Designing a minibinder for a MarR family transcriptional regulator

The target was a MarR family transcriptional regulator from unclassified Methanosarcinaceae, possibly a single domain of it.

Target sequence: MTIDWNDNFSEYELHIIYKICLRGRICNRHIEGENLCQGVRSDKIGSVKKALKELERKEIIHSYKTQNRYDYCIPNENYRSAINLLKRYAPTYEWIKNI

Starting binder: NAFFFEEEEEEEEEAEELIEEFFEALDKAFDIFERAFFEGEGRANRRRAIREFERYIKKLHKVMRKLERRGVELDFDPEFRIEIFEKMFRALRQ

A model of the two together, with the target as the first chain:
């Protein structure tokens, strides 16, 4: 399946990609799902969880189930494309502020 | 022999320590940015956050140079990461 990097990504999907990529969680290094929800309003946590499932369905990120939690990472082959996606939005920091 | 294996093992342990230093500093820099930018800190706290952020960015550059000398790759787009850090630094100063 080929990833469509020209698709419309929600602000929640961009938030997740931002955190994973800029914190360097390229697979073999992972970030906790709880950390991806840190700072998010309680009424929007469901939207973040939905976006995580969507990014996983798109094969953009990978999930790991550990004991009582899910951790996430971005495969190395997706990293450059994800960074290029973020560059399209990065001239403003609006998507960072709206979470 | 054992001497060569011990030297390689020591070099690998040192590289792993540098990698951990890098990710620890990276996480702290982003935590400082997110706290200062989204939580609306007072003027004195913001100036402290700017100094702390700059300190961790300088540490990141030091560790990156050490890792480069060892031939260790952390990611393949260091220019983008530097660009994002500069934008974050500007945002904190506004």
């Amino acid at each position: 399946m080929t990833i469509d990097w020209n698709d419309n990504f929600s602000e929640y999907e961009l938030h997740i990609i931002y955190k994973i990529c800029l914190r360097g969680r390229i697979c073999n290094r992972h970030i906790e799902g709880e950390n991806l929800c840190q700072g998010v309003r309680s009424d929007k946590i469901g939207s973040v969880k939905k976006a995580l499932k969507e990014l996983e369905r798109k094969e953009i990120i990978h999930s790991y189930k550990t004991q009582n939690r899910y951790d996430y990472c971005i495969p190395n082959e997706n990293y450059r494309s994800a960074i290029n996606l973020l560059k399209r939005y990065a001239p403003t920091y609006e998507w960072i502020k709206n979470i | 022999n054992a001497f060569f294996f011990e030297e390689e093992e020591e070099e690998e342990e040192e590289a792993e320590e540098l990698i951990e230093e890098f990710f620890e500093a990276l996480d702290k820099a982003f935590d400082i940015f997110e706290r200062a930018f989204f939580e609306g800190e007072g003027r004195a706290n913001r100036r402290r956050a700017i100094r702390e952020f700059e300190r961790y960015i300088k540490k990141l550059h030091k560790v990156m140079r050490k890792l480069e000398r060892r031939g260790v790759e952390l990611d393949f787009d260091p220019e983008f990461r530097i660009e994002i850090f500069e934008k974050m630094f500007r945002a904190l100063r506004q």

Nothing here was measured; every structure and outcome is a computed prediction.

Round 1. We began with Phe30Pro and Phe37Tyr in the binder's first helix. Phe30 had rested against target Tyr18, Leu22 and Arg23, and Phe37 against target Lys97. The pair was predicted to be harmful, so the starting design remained the parent, our running best. No reliable pose emerged, perhaps because proline disrupts a helix.

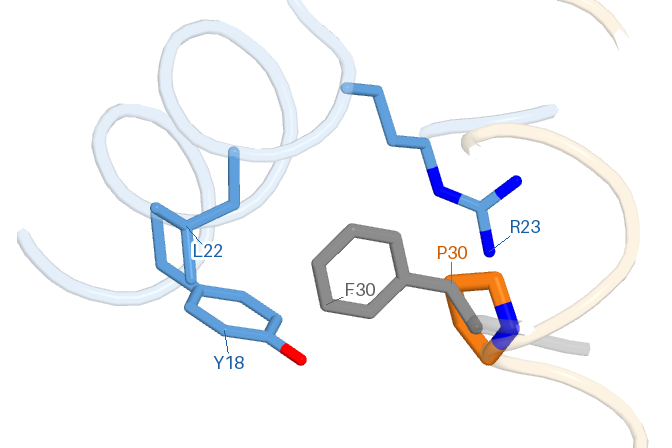
Phe30Pro overlaid on the parent's pose near target Tyr18, Leu22 and Arg23, with the old side chain gray, the new one orange and target residues blue. The close-ups each come from a single predicted structure, whose polar contacts are dashed; the text counts only contacts that most of the models share.

Round 2. Next came Asp27Gln and Asp75Pro. Asp27 had formed salt bridges with target Arg23 and Arg25, while loop residue Asp75 only grazed target Ile26 and Tyr79. This poorer predicted binder was dropped. Its placement was uncertain; neutral glutamine cannot form salt bridges, though the proline may also have contributed.

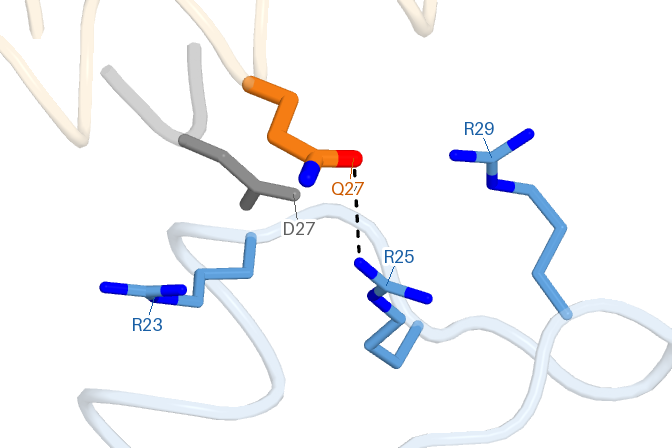
Asp27Gln with target Arg23, Arg25 and Arg29.

Round 3. Phe5Asn, Phe30Met and Ile84Val came together. Phe5 had no lasting target contact, Phe30 lay against target Tyr18, Leu22 and Arg23, and Ile84, in the third helix, met target Leu22. The result was a better predicted binder and became the parent. Met30 retained target Leu22 and Arg23, Val84 retained Leu22, and Asn5 stayed clear. The contacts did not explain the gain.

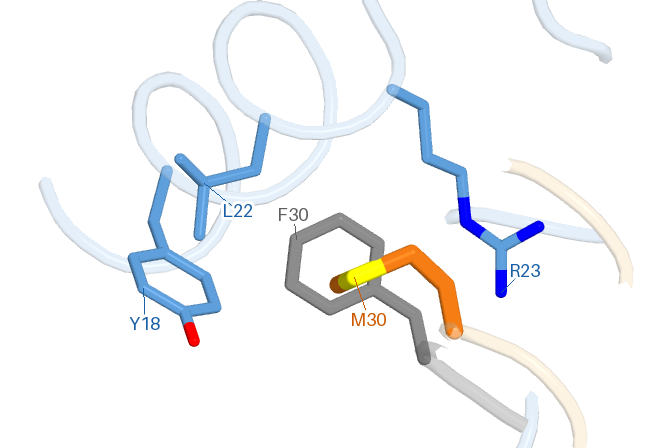
Phe30Met with target Tyr18, Leu22 and Arg23.

Round 4. The changes were Phe76Met and Arg81Ser. In the parent, loop residue Phe76 only brushed target Tyr79, and Arg81 held no steady contact. Together they were predicted to be helpful and were kept. Met76 settled against target Gly24 and Tyr79, while Ser81 nestled against target Leu22 and hydrogen-bonded to its backbone. Slimmer side chains may have allowed a closer approach, although binder Glu20 lost its salt bridge to target Arg29.

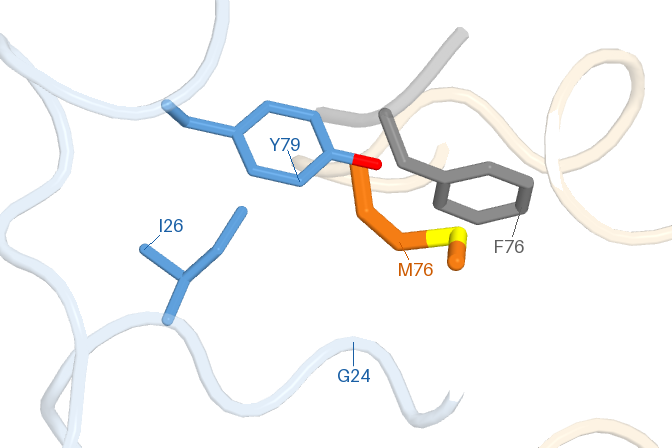
Phe76Met with target Gly24, Ile26 and Tyr79.

Round 5. This round combined Phe23Leu, Glu41Met and Met76Phe. Phe23 had leaned on target Arg29 and Met76 on target Gly24 and Tyr79; Glu41 had no regular partner. Predicted to be harmful, the set was discarded. Leu23 still met target Arg29 and Phe76 added target Ile26, but binder Glu34 lost its salt bridge to target Arg23. That loss, or removing the ring at binder position 23, may have mattered.

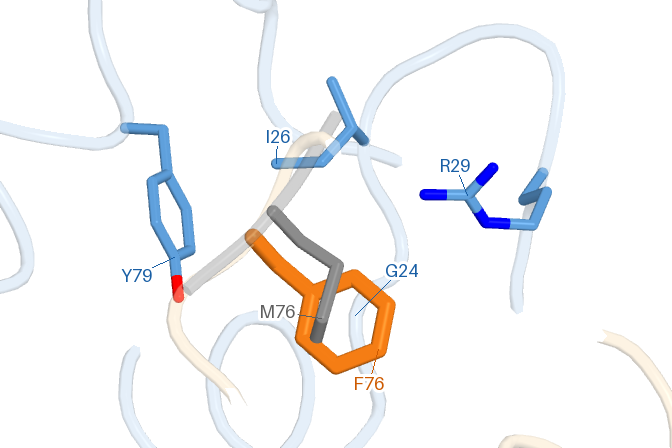
Met76Phe with target Gly24, Ile26, Arg29 and Tyr79.

Round 6. Here we had Phe23Leu, Leu26Ala and Phe80Leu. Phe23 had touched target Arg29, Leu26 target Arg23, and Phe80 target Leu22, Ile83, Leu86 and Lys87. The variant was a poorer predicted binder, and the parent stood. The pose shifted, Ala26 scarcely reached the target, and Leu80 let go of target Leu22 and Leu86. The smaller side chains probably left this nonpolar surface underfilled.

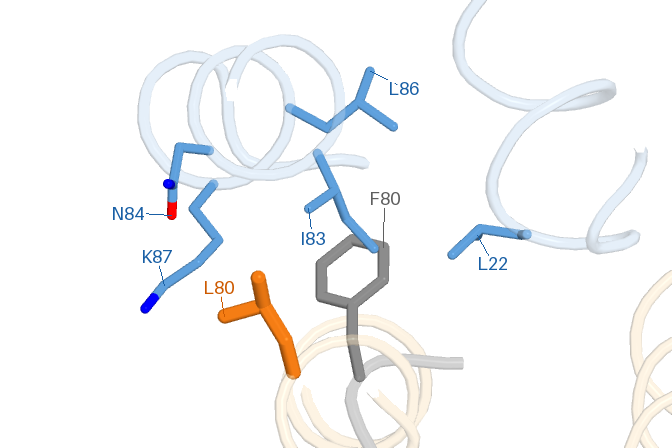
Phe80Leu with target Leu22, Ile83, Leu86 and Lys87.

Round 7. Glu34Asp accompanied Met76Ile. Glu34 had paired with target Lys19 and Arg23, and Met76 had covered target Gly24 and Tyr79. These changes were predicted to be harmful and went no further. Yet Asp34 kept both salt bridges and Ile76 added target Ile26, so the contacts offered no clear explanation.

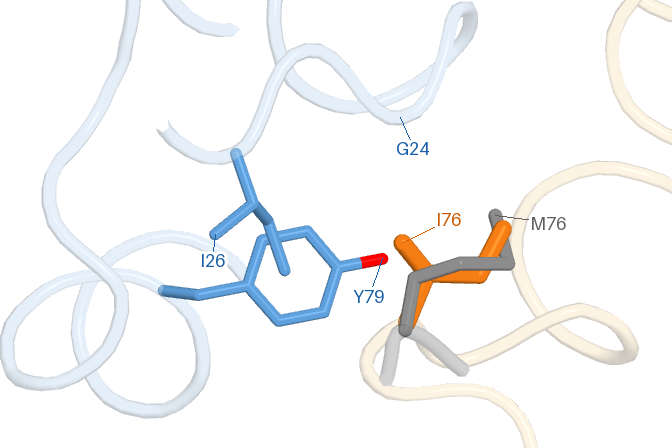
Met76Ile with target Gly24, Ile26 and Tyr79.

Round 8. The only change was Phe23Tyr, whose original ring lay against target Arg29. It was predicted to be helpful, giving us a new parent. Tyr23 contacted target Gly24 as well as Arg29, and binder Glu20 regained its salt bridge to that arginine. A ring with a polar tip plausibly suits this exposed, charged loop of the target.

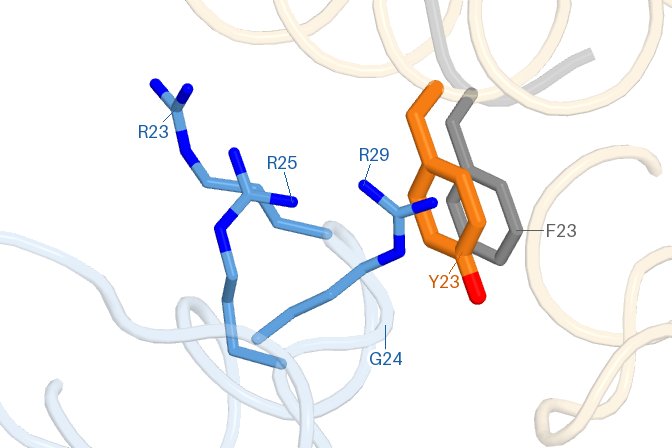
Phe23Tyr with target Arg23, Gly24, Arg25 and Arg29.

Round 9. We then had Phe38Tyr, Asp77Met and Val84Pro. Phe38 had sat on target Gly39, and Val84 on target Leu22 and Ile99. Asp77 had a salt bridge to target Arg80 and held target Tyr79 through packing and a backbone hydrogen bond. A far poorer predicted binder resulted and was set aside. The pose moved: Tyr38 hardly touched the target, Met77 disengaged, and Pro84 left target Leu22. Losing the acid and putting proline in a helix were both plausible causes.

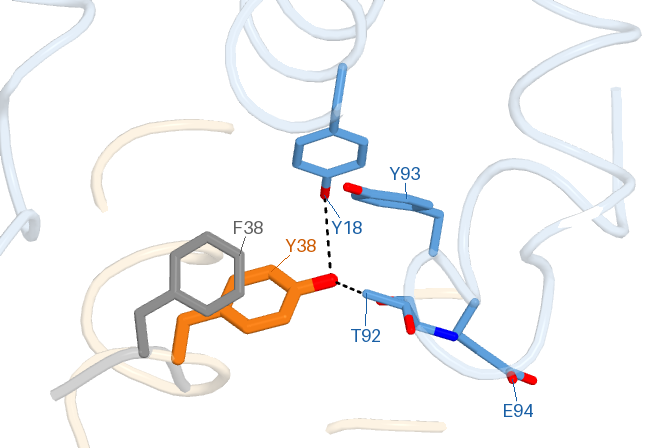
Phe38Tyr near target Tyr18, Tyr93 and Glu94, with the old binder overlaid on the new pose.

Round 10. Ala15Asp was paired with Met30Phe. Ala15 had no stable contact, whereas Met30 touched target Tyr18, Leu22 and Arg23. The pair was predicted to be harmless but no improvement, so the parent stayed. Asp15 remained clear, and Phe30 added target Lys19. This patch apparently accepted either methionine or phenylalanine.

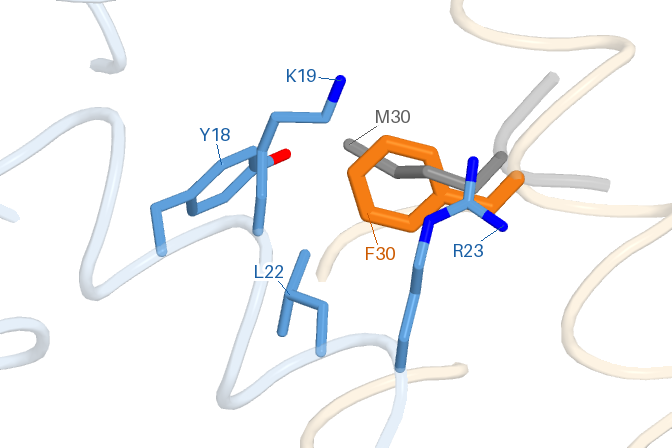
Met30Phe with target Tyr18, Lys19, Leu22 and Arg23.

Round 11. The changes were Leu26Arg, Asp31Asn, Met76Gln and Ala91Ile. Leu26 had pressed against target Arg23, and Asp31 had formed a salt bridge with it. Met76 had met target Gly24 and Tyr79, and Ala91 had skimmed target Asn98. The combination was predicted to be very harmful and was rejected. No dependable pose was found. Adding positive charge and removing an acid beside the same arginine were likely liabilities, though neither was isolated.

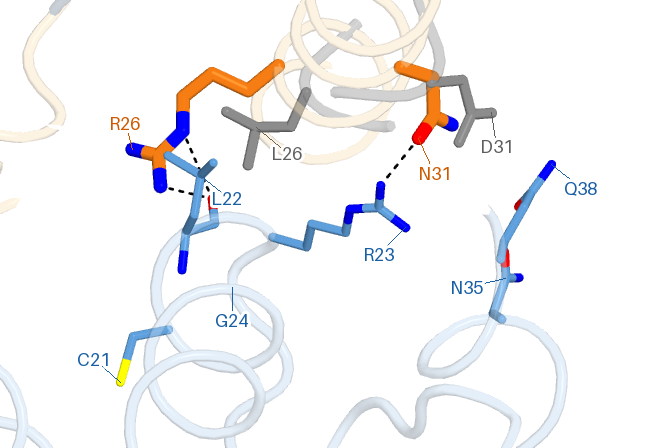
Leu26Arg and Asp31Asn with target Leu22, Arg23 and Gly24.

Round 12. Leu26Val, Asp27Glu and Met30Leu all involved neighbors of target Arg23. Leu26 had rested on it, Asp27 had bridged it and target Arg25, and Met30 had touched it and target Tyr18 and Leu22. This was a much poorer predicted binder, and we kept the parent. Glu27 preserved its salt bridges, but Leu30 lost target Tyr18, binder Asp31 lost target Arg23, and binder Tyr23 lost target Gly24. Shape, as well as charge, seemed to matter here.

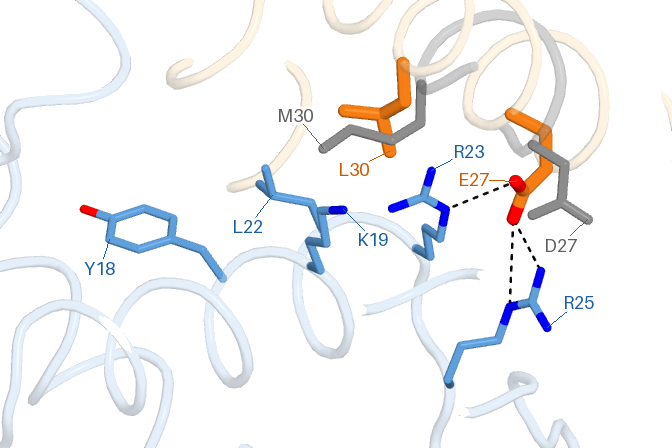
Met30Leu and Asp27Glu with target Tyr18, Leu22, Arg23 and Arg25.

Round 13. Ala2Asn, Phe53Val, Asp75Leu and Met88Gln followed. Ala2 and Phe53 had no persistent contacts, Asp75 grazed target Ile26 and Asn76, and Met88 lay against target Tyr18. The set was predicted to be helpful and was carried forward. Gln88 hydrogen-bonded to target Tyr18 and touched target Ile96, while the other changed positions stayed marginal or clear. An amide is a natural partner for tyrosine, but its share of the gain was unknown.

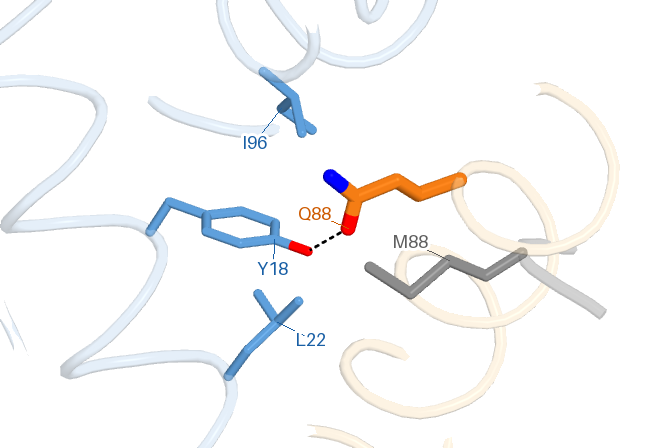
Met88Gln with target Tyr18, Leu22 and Ile96.

Round 14. Phe4Leu replaced a residue with no steady hold on the target. Predicted binding was essentially unchanged, and the parent was retained. Leu4 made no lasting contact either, which probably explained the indifference.

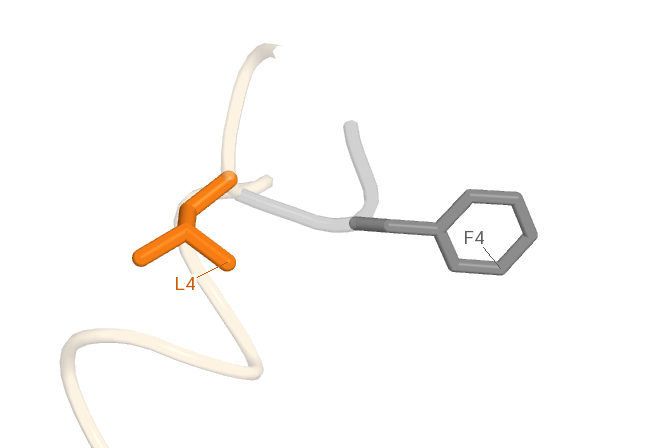
Phe4Leu, with the old binder overlaid on the new pose and no target residue close enough to draw.

Round 15. Asp27Glu came with Phe38Gln and Glu39Ala. Asp27 had paired with target Arg23 and Arg25, Phe38 had covered target Gly39, and Glu39 had brushed target Gln38 and Gly39. Out came a far poorer predicted binder, which was dropped. It had no trustworthy pose. As in round 12, the longer acid may have fitted badly, though losing the ring could also have counted.

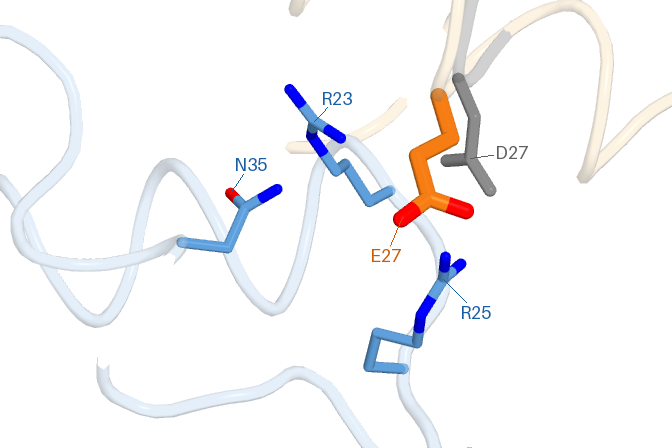
Asp27Glu overlaid on the parent's pose near target Arg23, Arg25 and Asn35.

Round 16. Tyr23Ser was tried alone, at the ring lying against target Gly24 and Arg29. The change was predicted to be harmful, so tyrosine stayed. Ser23 barely reached target Arg29, suggesting that a hydroxyl was insufficient without the ring's reach and surface.

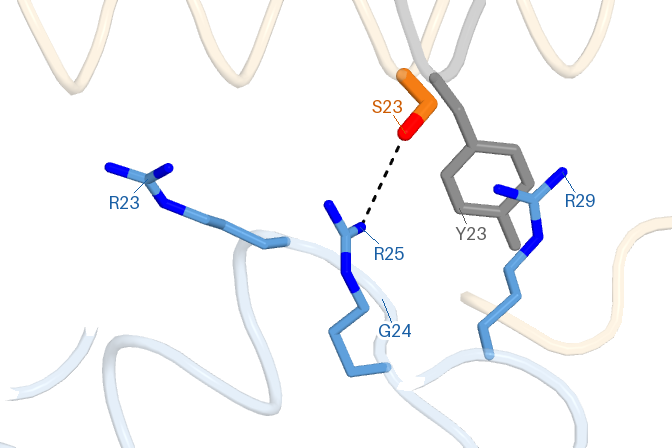
Tyr23Ser with target Arg23, Gly24, Arg25 and Arg29.

Round 17. This variant carried Glu20Leu, Asp31Glu and Phe80Tyr. Glu20 and Asp31 had formed salt bridges with target Arg29 and Arg23, respectively, and Phe80 had contacted target Leu22, Ile83, Leu86 and Lys87. The changes were predicted to be strongly harmful and were not adopted. The binder could not be placed with confidence. A lost charge, a longer acid or a hydroxyl in a nonpolar patch could each have been responsible.

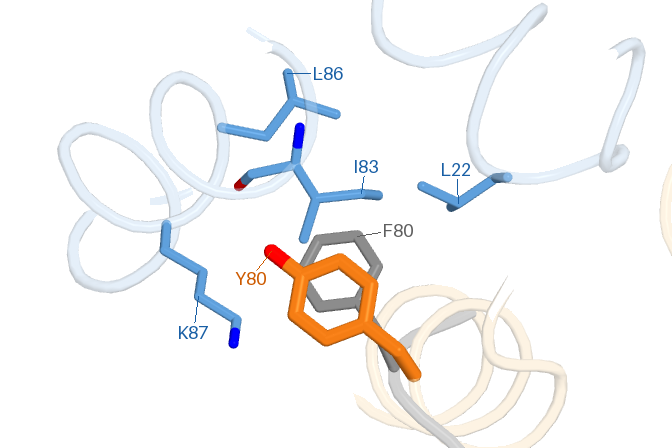
Phe80Tyr overlaid on the parent's pose near target Leu22, Ile83, Leu86 and Lys87.

Round 18. Phe4Leu, Met30Phe, Leu75Lys and Met76Phe were combined. Phe4 had no steady contact, Met30 touched target Leu22 and Arg23, Leu75 skimmed target Ile26 and Tyr79, and Met76 met target Gly24. Predicted to be harmless without helping, they left the parent in place. Phe30 added target Tyr18 and Phe76 target Tyr79, while Lys75 stayed peripheral. These gains may have been offset as binder Asp77 stopped packing against target Tyr79 and binder Phe80 left target Leu86.

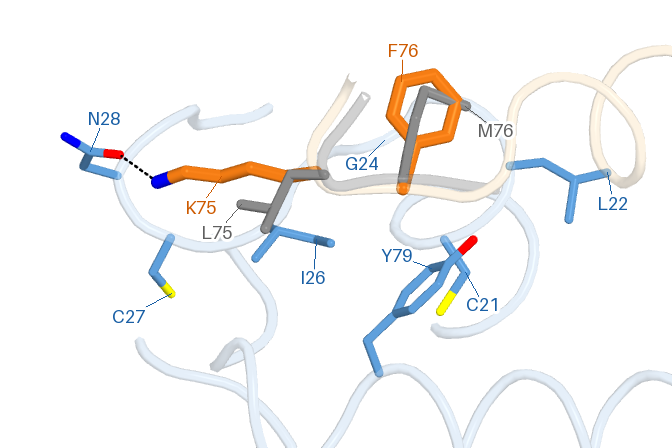
Met76Phe and Leu75Lys with target Gly24, Ile26, Cys27 and Tyr79.

The best design came from round 13 and included the changes of rounds 3, 4 and 8. It was a far better predicted binder than the start, with a confidently modelled interface.

Final binder: NNFFNEEEEEEEEEAEELIEEFYEALDKAMDIFERAFFEGEGRANRRRAIREVERYIKKLHKVMRKLERRGVELLMDPEFSIEVFEKQFRALRQ

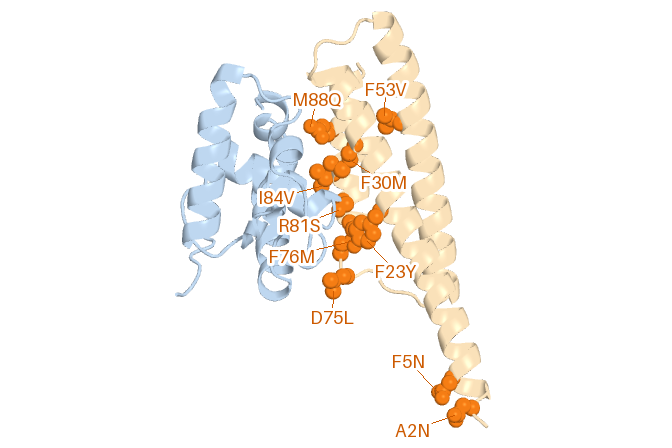
The final complex, with the target pale blue, the binder pale orange and side chains that differ from the start as orange spheres.

What did this target want? The predictions favored acids facing its basic residues: binder Asp27, Asp31 and Glu34 around target Arg23, also reaching Arg25 and Lys19, binder Glu20 at target Arg29, and binder Asp77 at target Arg80. They favored nonpolar packing around target Leu22 and Arg23, from binder Leu26, methionine or phenylalanine at 30, Phe80 and Val84. At the edges, tyrosine was preferred at binder position 23, the only improvement shown in isolation, and binder Phe38 covered target Gly39. Binder Met76, Ser81 and Gln88 arrived in favorable combinations, the latter two supplying hydrogen bonds to target Leu22 and Tyr18.

The predictions disfavored prolines in the helices, neutralizing or resizing the interface acids, and replacing binder Leu26, Phe38 or Phe80, although all these warnings came from combined changes.